Q: Here are the two sequences we start from.
Target, a dodecin domain-containing protein from Streptosporangiaceae: MSVRKFPLTLRVAVTGATPDEIREAAVAQALAFFGSSTELDIISAEAEPEGEHHSRYRAVVVFRKVA
Binder, the starting nanobody and first reference: QVQLVESGGGLVQAGGSLRLSCAVSGRTSIINILGWFRQAPGKEREFVAGIVYRNNATYVADSAKGRFTISRDNAKNSVYLQMDSLKPEDTALYYCAAVVIPPDADGRRLRLYFYWGQGTQVTVSS

Backbone model:
């Protein structure tokens, strides 16, 4: 007998000018959902330019709590 | 590597205000996010508000939006939580935290390090 499990995941939409800013913004939003969890998996992270000036990016980051 | 000391807690009537302070010292260059968490008796520690060290972007939990404001004074290496319109449900031990996101050479696993202060008690009477 097998049991299918659905890990807890969180999708966040953030903006930033650099990959570091995007990661920080995504983690900051994840704190409200995962609290003080010490390990998160990034299931996907996709970014595209925001607007015509290409100085900022909009990203969607999907997290999964590891432990 | 990072030391955090909270102050400003106390007893206040419902509808009142308090300002919590957190003095940050040590190896502060590694900090990515400074934040406030709280823990009420019998509950899990929960996020209240955070501020990103790099650009001062702020994040506030839904339960505190419109009532609490996080801010930072870079010259004093301090972070503050202004708490207005306090409710009895806000009664908790409030912790300042520094969150460190070190690079992960193994790919997509993020290991977050939390440095915690001792906590400061906030008690809101009805």
């Amino acid at each position: 007998m097998s049991v299918r499990k659905f890990p807890l995941t969180l999708r966040v939409a953030v903006t930033g000018a650099t990959p570091d800013e995007i990661r920080e913004a995504a983690v900051a939003q994840a704190l409200a959902f995962f609290g003080s969890s010490t390990e998160l998996d990034i299931i996907s992270a996709e970014a595209e330019p925001e607007g015509e000036h290409h100085s900022r990016y909009r990203a969607v980051v999907v997290f999964r709590k590891v432990a | 590597q990072v030391q955090l000391v909270e102050s400003g807690g106390g007893l206040v009537q419902a509808g009142g205000s308090l300002r919590l302070s957190c003095a940050v010292s040590g190896r502060t260059s590694i900090i990515n996010i400074l934040g406030w968490f709280r823990q009420a008796p019998g509950k899990e520690r929960e996020f209240v508000a955070g501020i990103v060290y790099r650009n001062n972007a702020t994040y506030v939990a839904d339960s505190a939006k419109g009532r609490f404001t996080i801010s930072r004074d870079n010259a004093k290496n301090s972070v503050y939580l202004q708490m207005d319109s306090l409710k009895p449900e806000d009664t908790a031990l409030y912790y300042c935290a520094a969150v460190v996101i070190p690079p992960d050479a193994d790919g997509r696993r993020l290991r977050l390090y939390f440095y915690w202060g001792q906590g400061t008690q906030v008690t809101v009477s009805s």
Where does the binder sit?

A: On a helix and the strand after it. Dodecins are small flavin-binding proteins that assemble into larger shells. The target's helix offers an acidic patch (Asp20, Glu21, Glu24) beside a greasy face (Val27, Ala28, Leu31). A short loop, Gly35 to Ser37, leads into a strand running from Thr38 to Ile43. The binder's CDR1 and CDR2 lie over the helix, while CDR3 follows the strand. Residues are counted straight along each chain, not by an antibody scheme. Every structure and every binding outcome here comes from a computer model; none has been measured at the bench.

Q: Trial 1 puts V99M, L112F and F114M into CDR3. What happens to binding of the target?

A: Binding probably deteriorates, and by a lot, so the reference stays. Before the change, the binder's Leu112 rests against Val27 and Thr38 and shares a backbone-to-backbone hydrogen bond with Thr38. Phe114 covers Leu31, Ser36 and Thr38, and Val99 only grazes Leu31. With all three substitutions, the model no longer settles on a way to dock. Phenylalanine may be too bulky for the place leucine fills, but the trial can't separate the three.

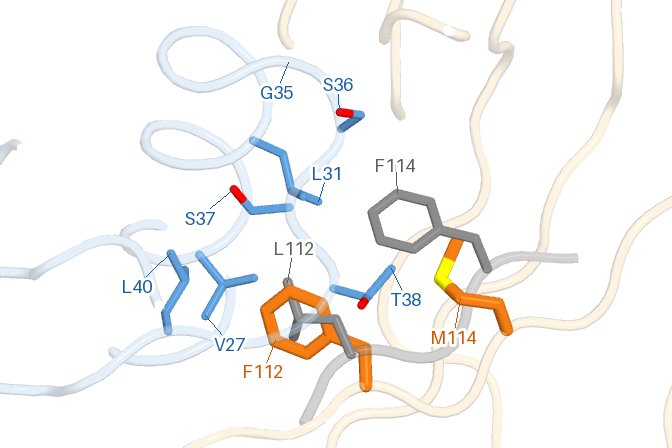
Close-up of L112F and F114M near the target's Val27, Leu31 and Thr38, with the old side chains gray, the new ones orange and the target's residues blue. The close-ups each come from a single predicted structure, whose polar contacts are dashed; the description keeps to bonds found in a majority of the models.

Q: Trial 2 pairs N32H in CDR1 with L112N in CDR3. Any binding penalty?

A: Yes, a large one is predicted, and the reference stays. Asn32 hydrogen-bonds to the target's Glu24; His32 only lies against it. Asn112 keeps just a light touch on Val27, Thr38 and Leu40, and the backbone bond to Thr38 is gone. A polar side chain probably suits this greasy spot poorly, though N32H may contribute.

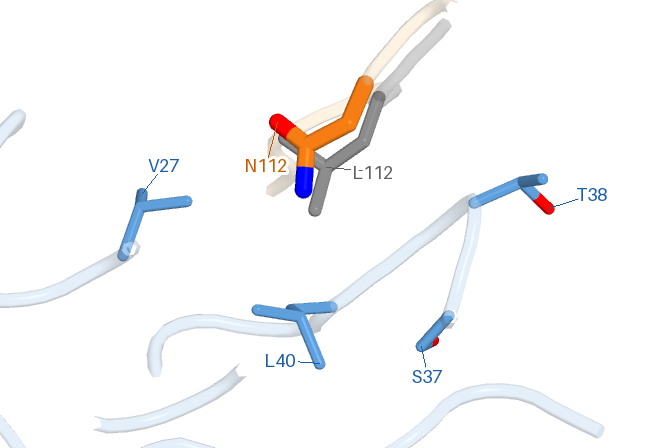
Close-up of L112N beside the target's Val27, Ser37, Thr38 and Leu40.

Q: Trial 3 combines N32S in CDR1 with R111H in CDR3. After that, how well does this binder bind?

A: Probably about as well as before, so the reference doesn't change. Ser32 loses the hydrogen bond to Glu24 and keeps only slight contact. His111 replaces a salt bridge to the target's Glu39 with a hydrogen bond, while the neighboring Arg109 of the binder picks up a salt bridge to Glu39. That new charge pairing may offset what is lost.

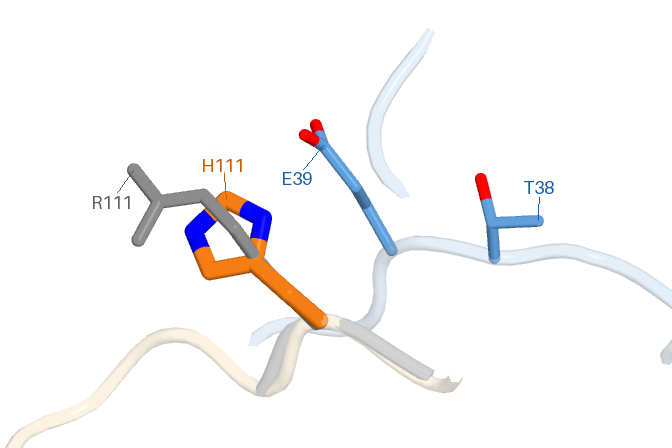
Close-up of R111H beside the target's Thr38 and Glu39.

Q: Trial 4 brings V52I in CDR2 together with R111H and F114H in CDR3. Does this make the binder a weaker one?

A: No, a stronger one is predicted, and all three substitutions carry forward into the new reference. Ile52 still leans on Glu24, as Val52 did. His111 touches Thr38 and Glu39 only lightly, and His114 keeps Thr38 but gives up Leu31 and Ser36. In exchange, Arg109 gains a salt bridge to Glu39, and the binder's Phe47 gains a backbone-to-backbone bond with Gly35. Those gains may explain the result. R111H came out level in trial 3, so V52I or F114H may matter more, but nothing isolates either.

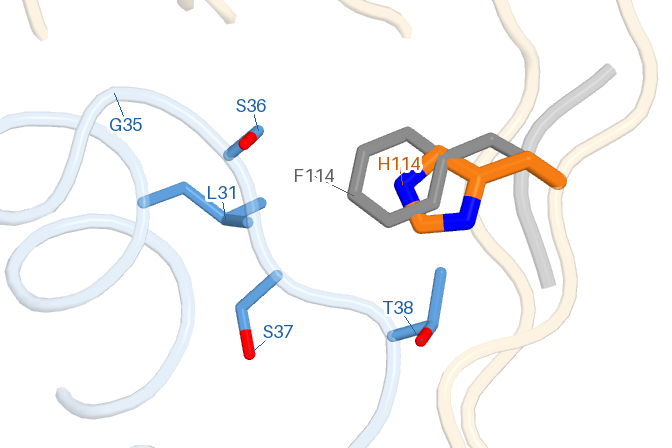
Close-up of F114H near the target's Leu31, Gly35, Ser36, Ser37 and Thr38.

Q: Trial 5 applies Y59G in CDR2 with L110N and L112W in CDR3. What happens to binding?

A: Binding probably deteriorates badly; the reference stays. Tyr59 lies across Ala25, Ala28 and Gln29 of the helix, and Leu110 sits against Arg23 and Ile42. None of these contacts can be traced afterward, because the predicted docking falls apart. Glycine has no side chain to cover the helix, and tryptophan is much larger than leucine; either could be responsible.

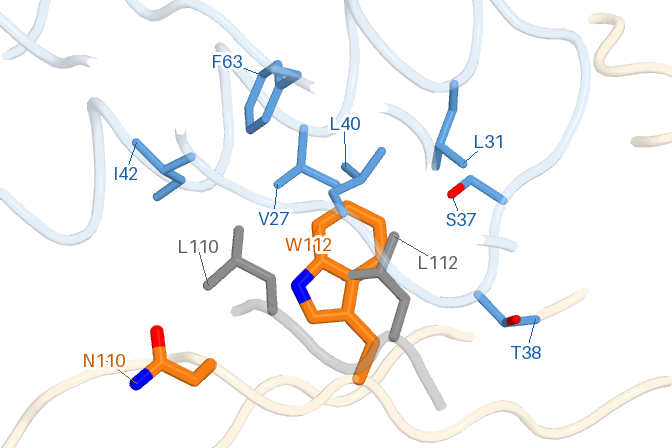
Close-up of L112W and L110N near the target's Val27, Thr38, Leu40 and Ile42, with the variant laid onto the earlier design's pose.

Q: Trial 6 makes N32S in CDR1 and P102N in CDR3. Any binding penalty?

A: None; a bonus is predicted, and both substitutions join the reference. The contacts explain little of it. Ser32 gives up the hydrogen bond to Glu24, and residue 102 has no steady contact with the target before or after. The one visible gain is the binder's Pro103 settling against Arg23, perhaps because its neighbor has changed.

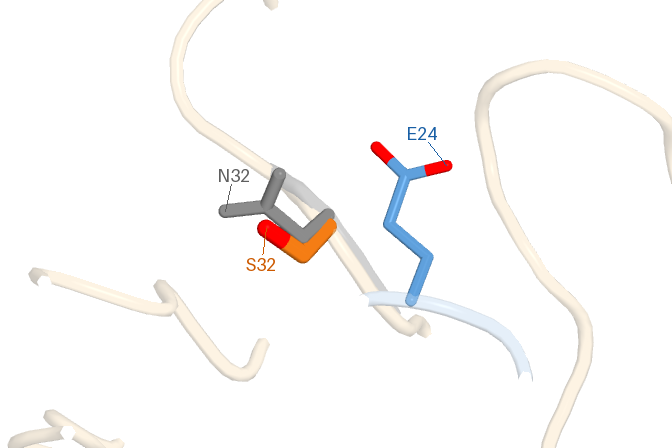
Close-up of N32S beside the target's Glu24.

Q: Trial 7 takes R54K in CDR2 with I101M and L110G in CDR3. How well does the binder bind now?

A: Probably much less well than before, and the reference stays. Arg54 forms salt bridges with Asp20 and Glu24, Ile101 rests on Arg23, Glu24 and Val27, and Leu110 covers Arg23 and Ile42. The model finds no dependable docking for the variant. Glycine at 110 removes a greasy side chain, a likely weakness, but the blame can't be divided.

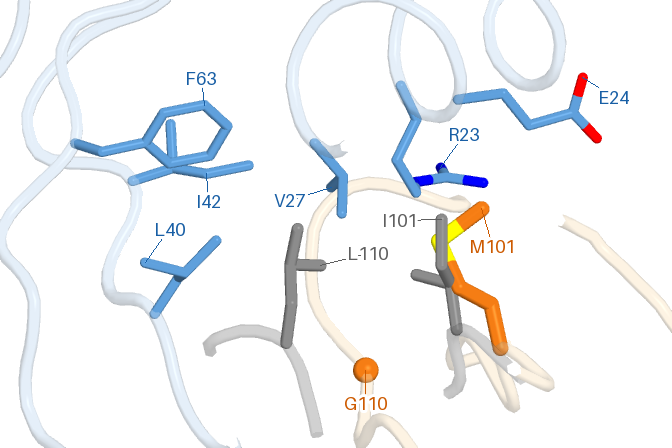
Close-up of L110G and I101M near the target's Arg23, Glu24, Val27 and Ile42, with the variant laid onto the earlier design's pose.

Q: Trial 8 joins Y59R in CDR2 to L112M in CDR3. Does that make a weaker binder of the target?

A: Yes, plainly weaker by prediction, so the reference stays. Arg59 keeps Ala28 but loses Ala25 and Gln29. Met112 keeps its backbone bond to Thr38 yet no longer reaches Val27. A charged side chain is probably a poor trade for tyrosine over alanines, though L112M may share the cost.

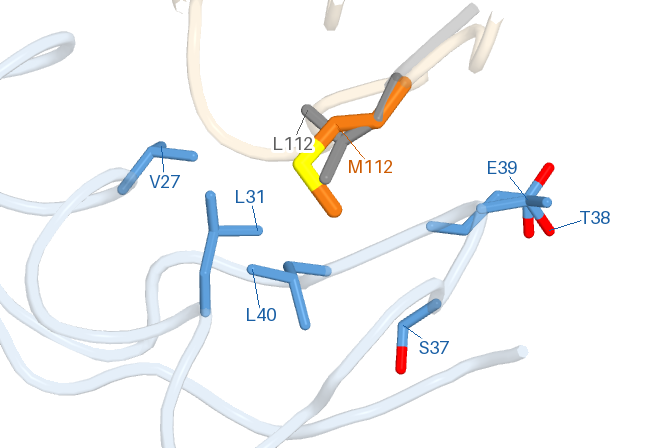
Close-up of L112M near the target's Val27, Ser37, Thr38 and Leu40.

Q: Trial 9 sets R108S and L110N in CDR3. What happens to binding?

A: Binding probably stays level, and the reference is kept. Residue 108 meets Ile42 through its backbone, and serine preserves that bond. Asn110 gives up greasy contact with Ile42 but hydrogen-bonds to Arg23 and to the backbone of Leu40. Those polar bonds may also make up for Arg109 losing its salt bridge to Asp41.

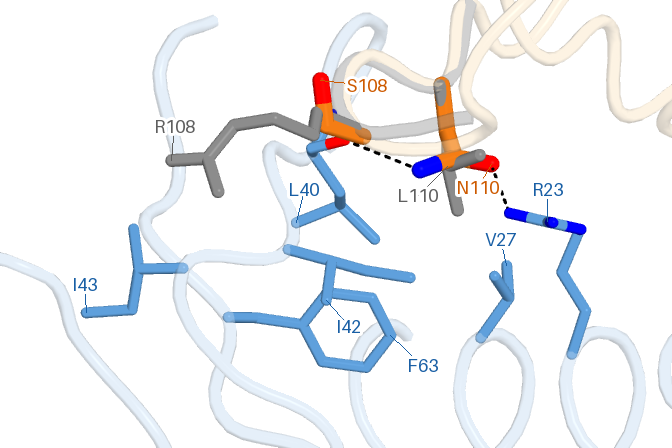
Close-up of L110N and R108S near the target's Arg23, Leu40 and Ile42.

Q: Trial 10 installs Y59N in CDR2 with I101G and L112Y in CDR3. Any binding penalty?

A: Yes, a severe one is predicted; the reference stays. The helix contacts of Tyr59 and Ile101 and the strand contacts of Leu112 all disappear, as no reliable docking is found. Asparagine and glycine both offer less greasy surface than what they replace, and tyrosine is bulkier than leucine, so any of the three may be at fault.

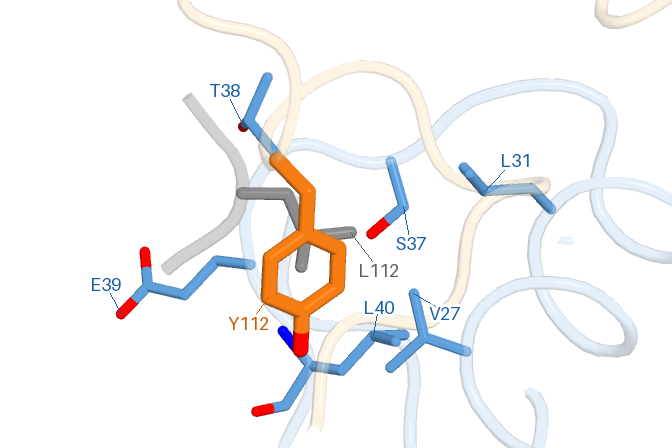
Close-up of L112Y near the target's Val27, Thr38 and Leu40, with the variant laid onto the earlier design's pose.

Q: Trial 11 tries I52L in CDR2 with H111R in CDR3. After these, how well does the binder bind?

A: Probably about as well as before, leaving the reference in place. Leu52 still rests on Glu24 and also reaches Ala25. Arg111 lies against Glu39, just as His111 does. Leucine and isoleucine are close in size and greasiness, which fits the small effect.

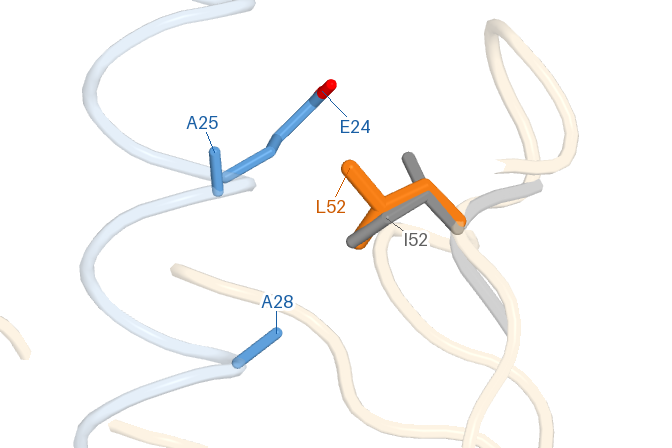
Close-up of I52L near the target's Glu24, Ala25 and Ala28.

Q: Trial 12 combines Y59R in CDR2 with R108S in CDR3. Is the result a weaker binder?

A: Yes, plainly weaker by prediction, and the reference stays. Arg59 holds on to Ala28 and Gln29 but loses Ala25. Ser108 keeps the backbone bond to Ile42, and R108S was also part of the level result in trial 9. That points toward Y59R, again perhaps because a charge replaces an aromatic ring over a largely greasy patch.

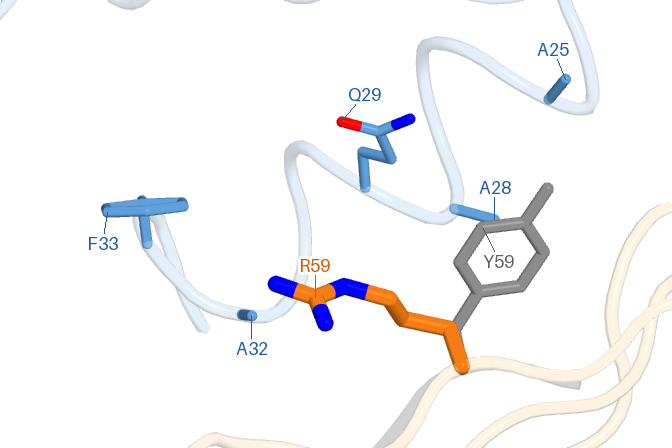
Close-up of Y59R near the target's Ala25, Ala28 and Gln29.

Q: Trial 13 introduces I52Y and R54H in CDR2 and I101E in CDR3. What happens to binding?

A: Binding probably deteriorates sharply, so the reference stays. The salt bridges from Arg54 to Asp20 and Glu24 vanish along with the rest of the docking. I101E sets an acidic side chain where isoleucine met Glu24, and like charges repel. That is a plausible cause, but the other two changes can't be cleared.

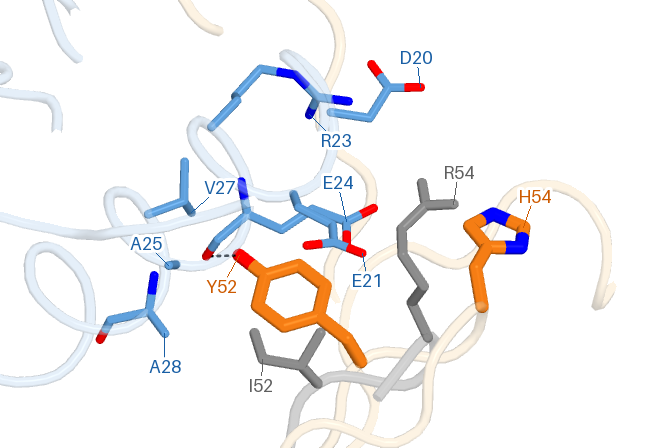
Close-up of I52Y and R54H near the target's Asp20, Glu21 and Glu24.

Q: Trial 14 places I33H in CDR1 and I52R in CDR2. Any binding penalty?

A: Yes, a large one is predicted, and the reference stays. The contacts don't explain it well. His33 still covers Val27 and Ala28 and adds a hydrogen bond to the backbone of Glu24, while Arg52 leans on Glu24 and Ala25. Phe47 does lose its contacts with Gly35. Placing a polar ring against the greasy side of the helix may be costly.

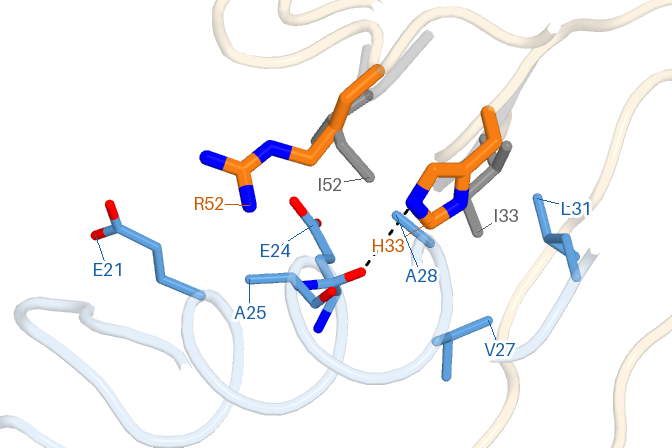
Close-up of I33H and I52R near the target's Glu24, Ala25, Val27 and Ala28.

Q: Trial 15 uses I33L in CDR1 and R54K in CDR2. How well does this binder bind?

A: Probably about as well as before; the reference is unchanged. Leu33 keeps Ala28 but not Val27. Lys54 keeps the salt bridge to Glu24 and loses the one to Asp20, while the binder's Asn55 gains a hydrogen bond to Glu21. Each substitution preserves the character of the side chain, greasy or positive, which probably limits the damage.

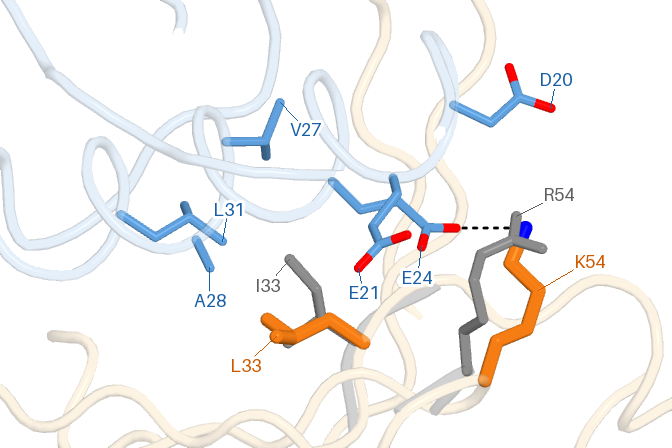
Close-up of R54K and I33L near the target's Asp20, Glu24, Val27 and Ala28.

Q: Trial 16 pairs H111Y with L112T in CDR3. Does it make the binder weaker?

A: Yes, far weaker by prediction, and the reference stays. The whole binder shifts. Tyr111 moves onto Arg23, Val27, Leu40 and Ile42, while Thr112 turns to Glu39 and the backbone of Thr38. Threonine is smaller and more polar than leucine, so it may fail to hold the greasy spot, though H111Y could equally drive the shift.

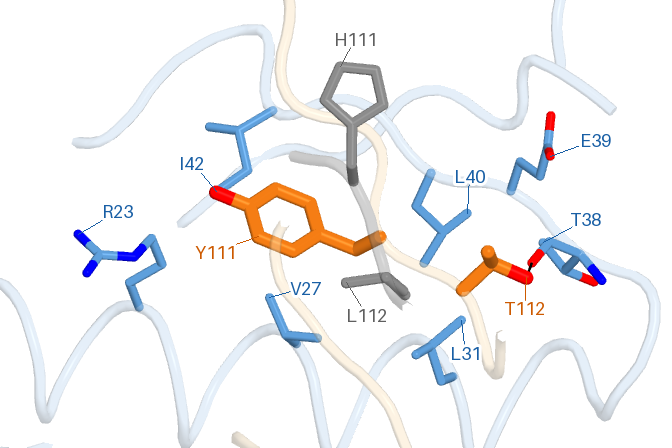
Close-up of L112T and H111Y near the target's Val27, Thr38, Glu39 and Leu40.

Q: Trial 17 makes I33A in CDR1 and L112I in CDR3. What happens to binding?

A: Binding probably deteriorates greatly; the reference stays. Ala33 loses steady contact with the helix, where Ile33 covered Val27 and Ala28. Ile112 keeps Val27, Thr38, Leu40 and its backbone bond, and adds Phe34. The small alanine is therefore the likelier weak point, though the pair was never split.

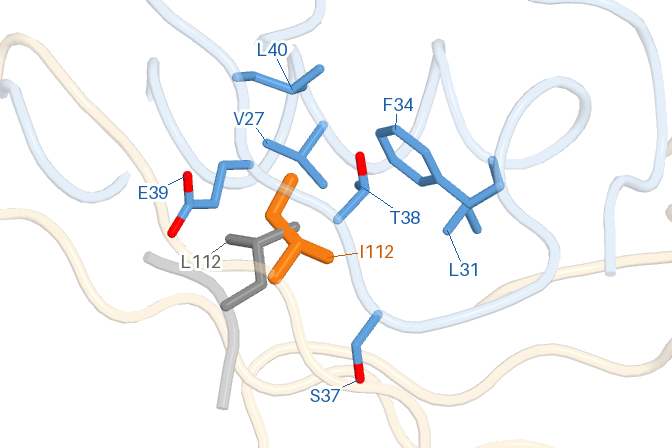
Close-up of L112I near the target's Val27, Phe34, Thr38 and Leu40.

Q: Which design ends up best?

A: The reference set in trial 6, carrying N32S, V52I, P102N, R111H and F114H. It is predicted to bind far better than the starting nanobody.
Final binder: QVQLVESGGGLVQAGGSLRLSCAVSGRTSIISILGWFRQAPGKEREFVAGIIYRNNATYVADSAKGRFTISRDNAKNSVYLQMDSLKPEDTALYYCAAVVINPDADGRRLHLYHYWGQGTQVTVSS

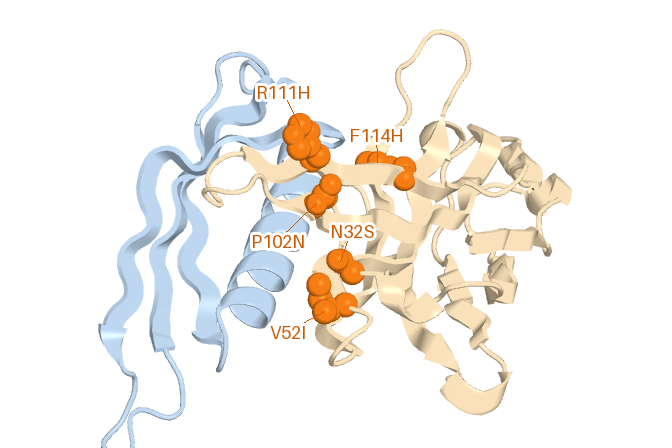
The whole final complex, with the target pale blue, the binder pale orange and the side chains that differ from the start shown as orange spheres.

Q: What does this target want from a binder?

A: The predictions favor a greasy, mid-sized side chain at 112, between Val27 and the strand. Leucine is the best found; aromatic, polar, methionine and isoleucine replacements all sat in losing trials, though always with partners. Over the helix, position 33 favors isoleucine or leucine, and alanine and histidine are best avoided. Position 59 favors tyrosine, with arginine in two losing pairs. Position 101 favors isoleucine, though its replacements were never tested alone.

Position 54 needs a positive charge facing Asp20 and Glu24, from arginine or lysine. Arg109, never varied, supplies another toward Glu39 and Asp41. At 110, leucine or asparagine is tolerated, while glycine is a risk. At 111, histidine and arginine look interchangeable. At 52, isoleucine or leucine serves, and tyrosine and arginine are doubtful. Position 108 works through its backbone, so serine can stand in. Serine at 32 and histidine at 114 belong to the best design, but their separate contributions remain unknown.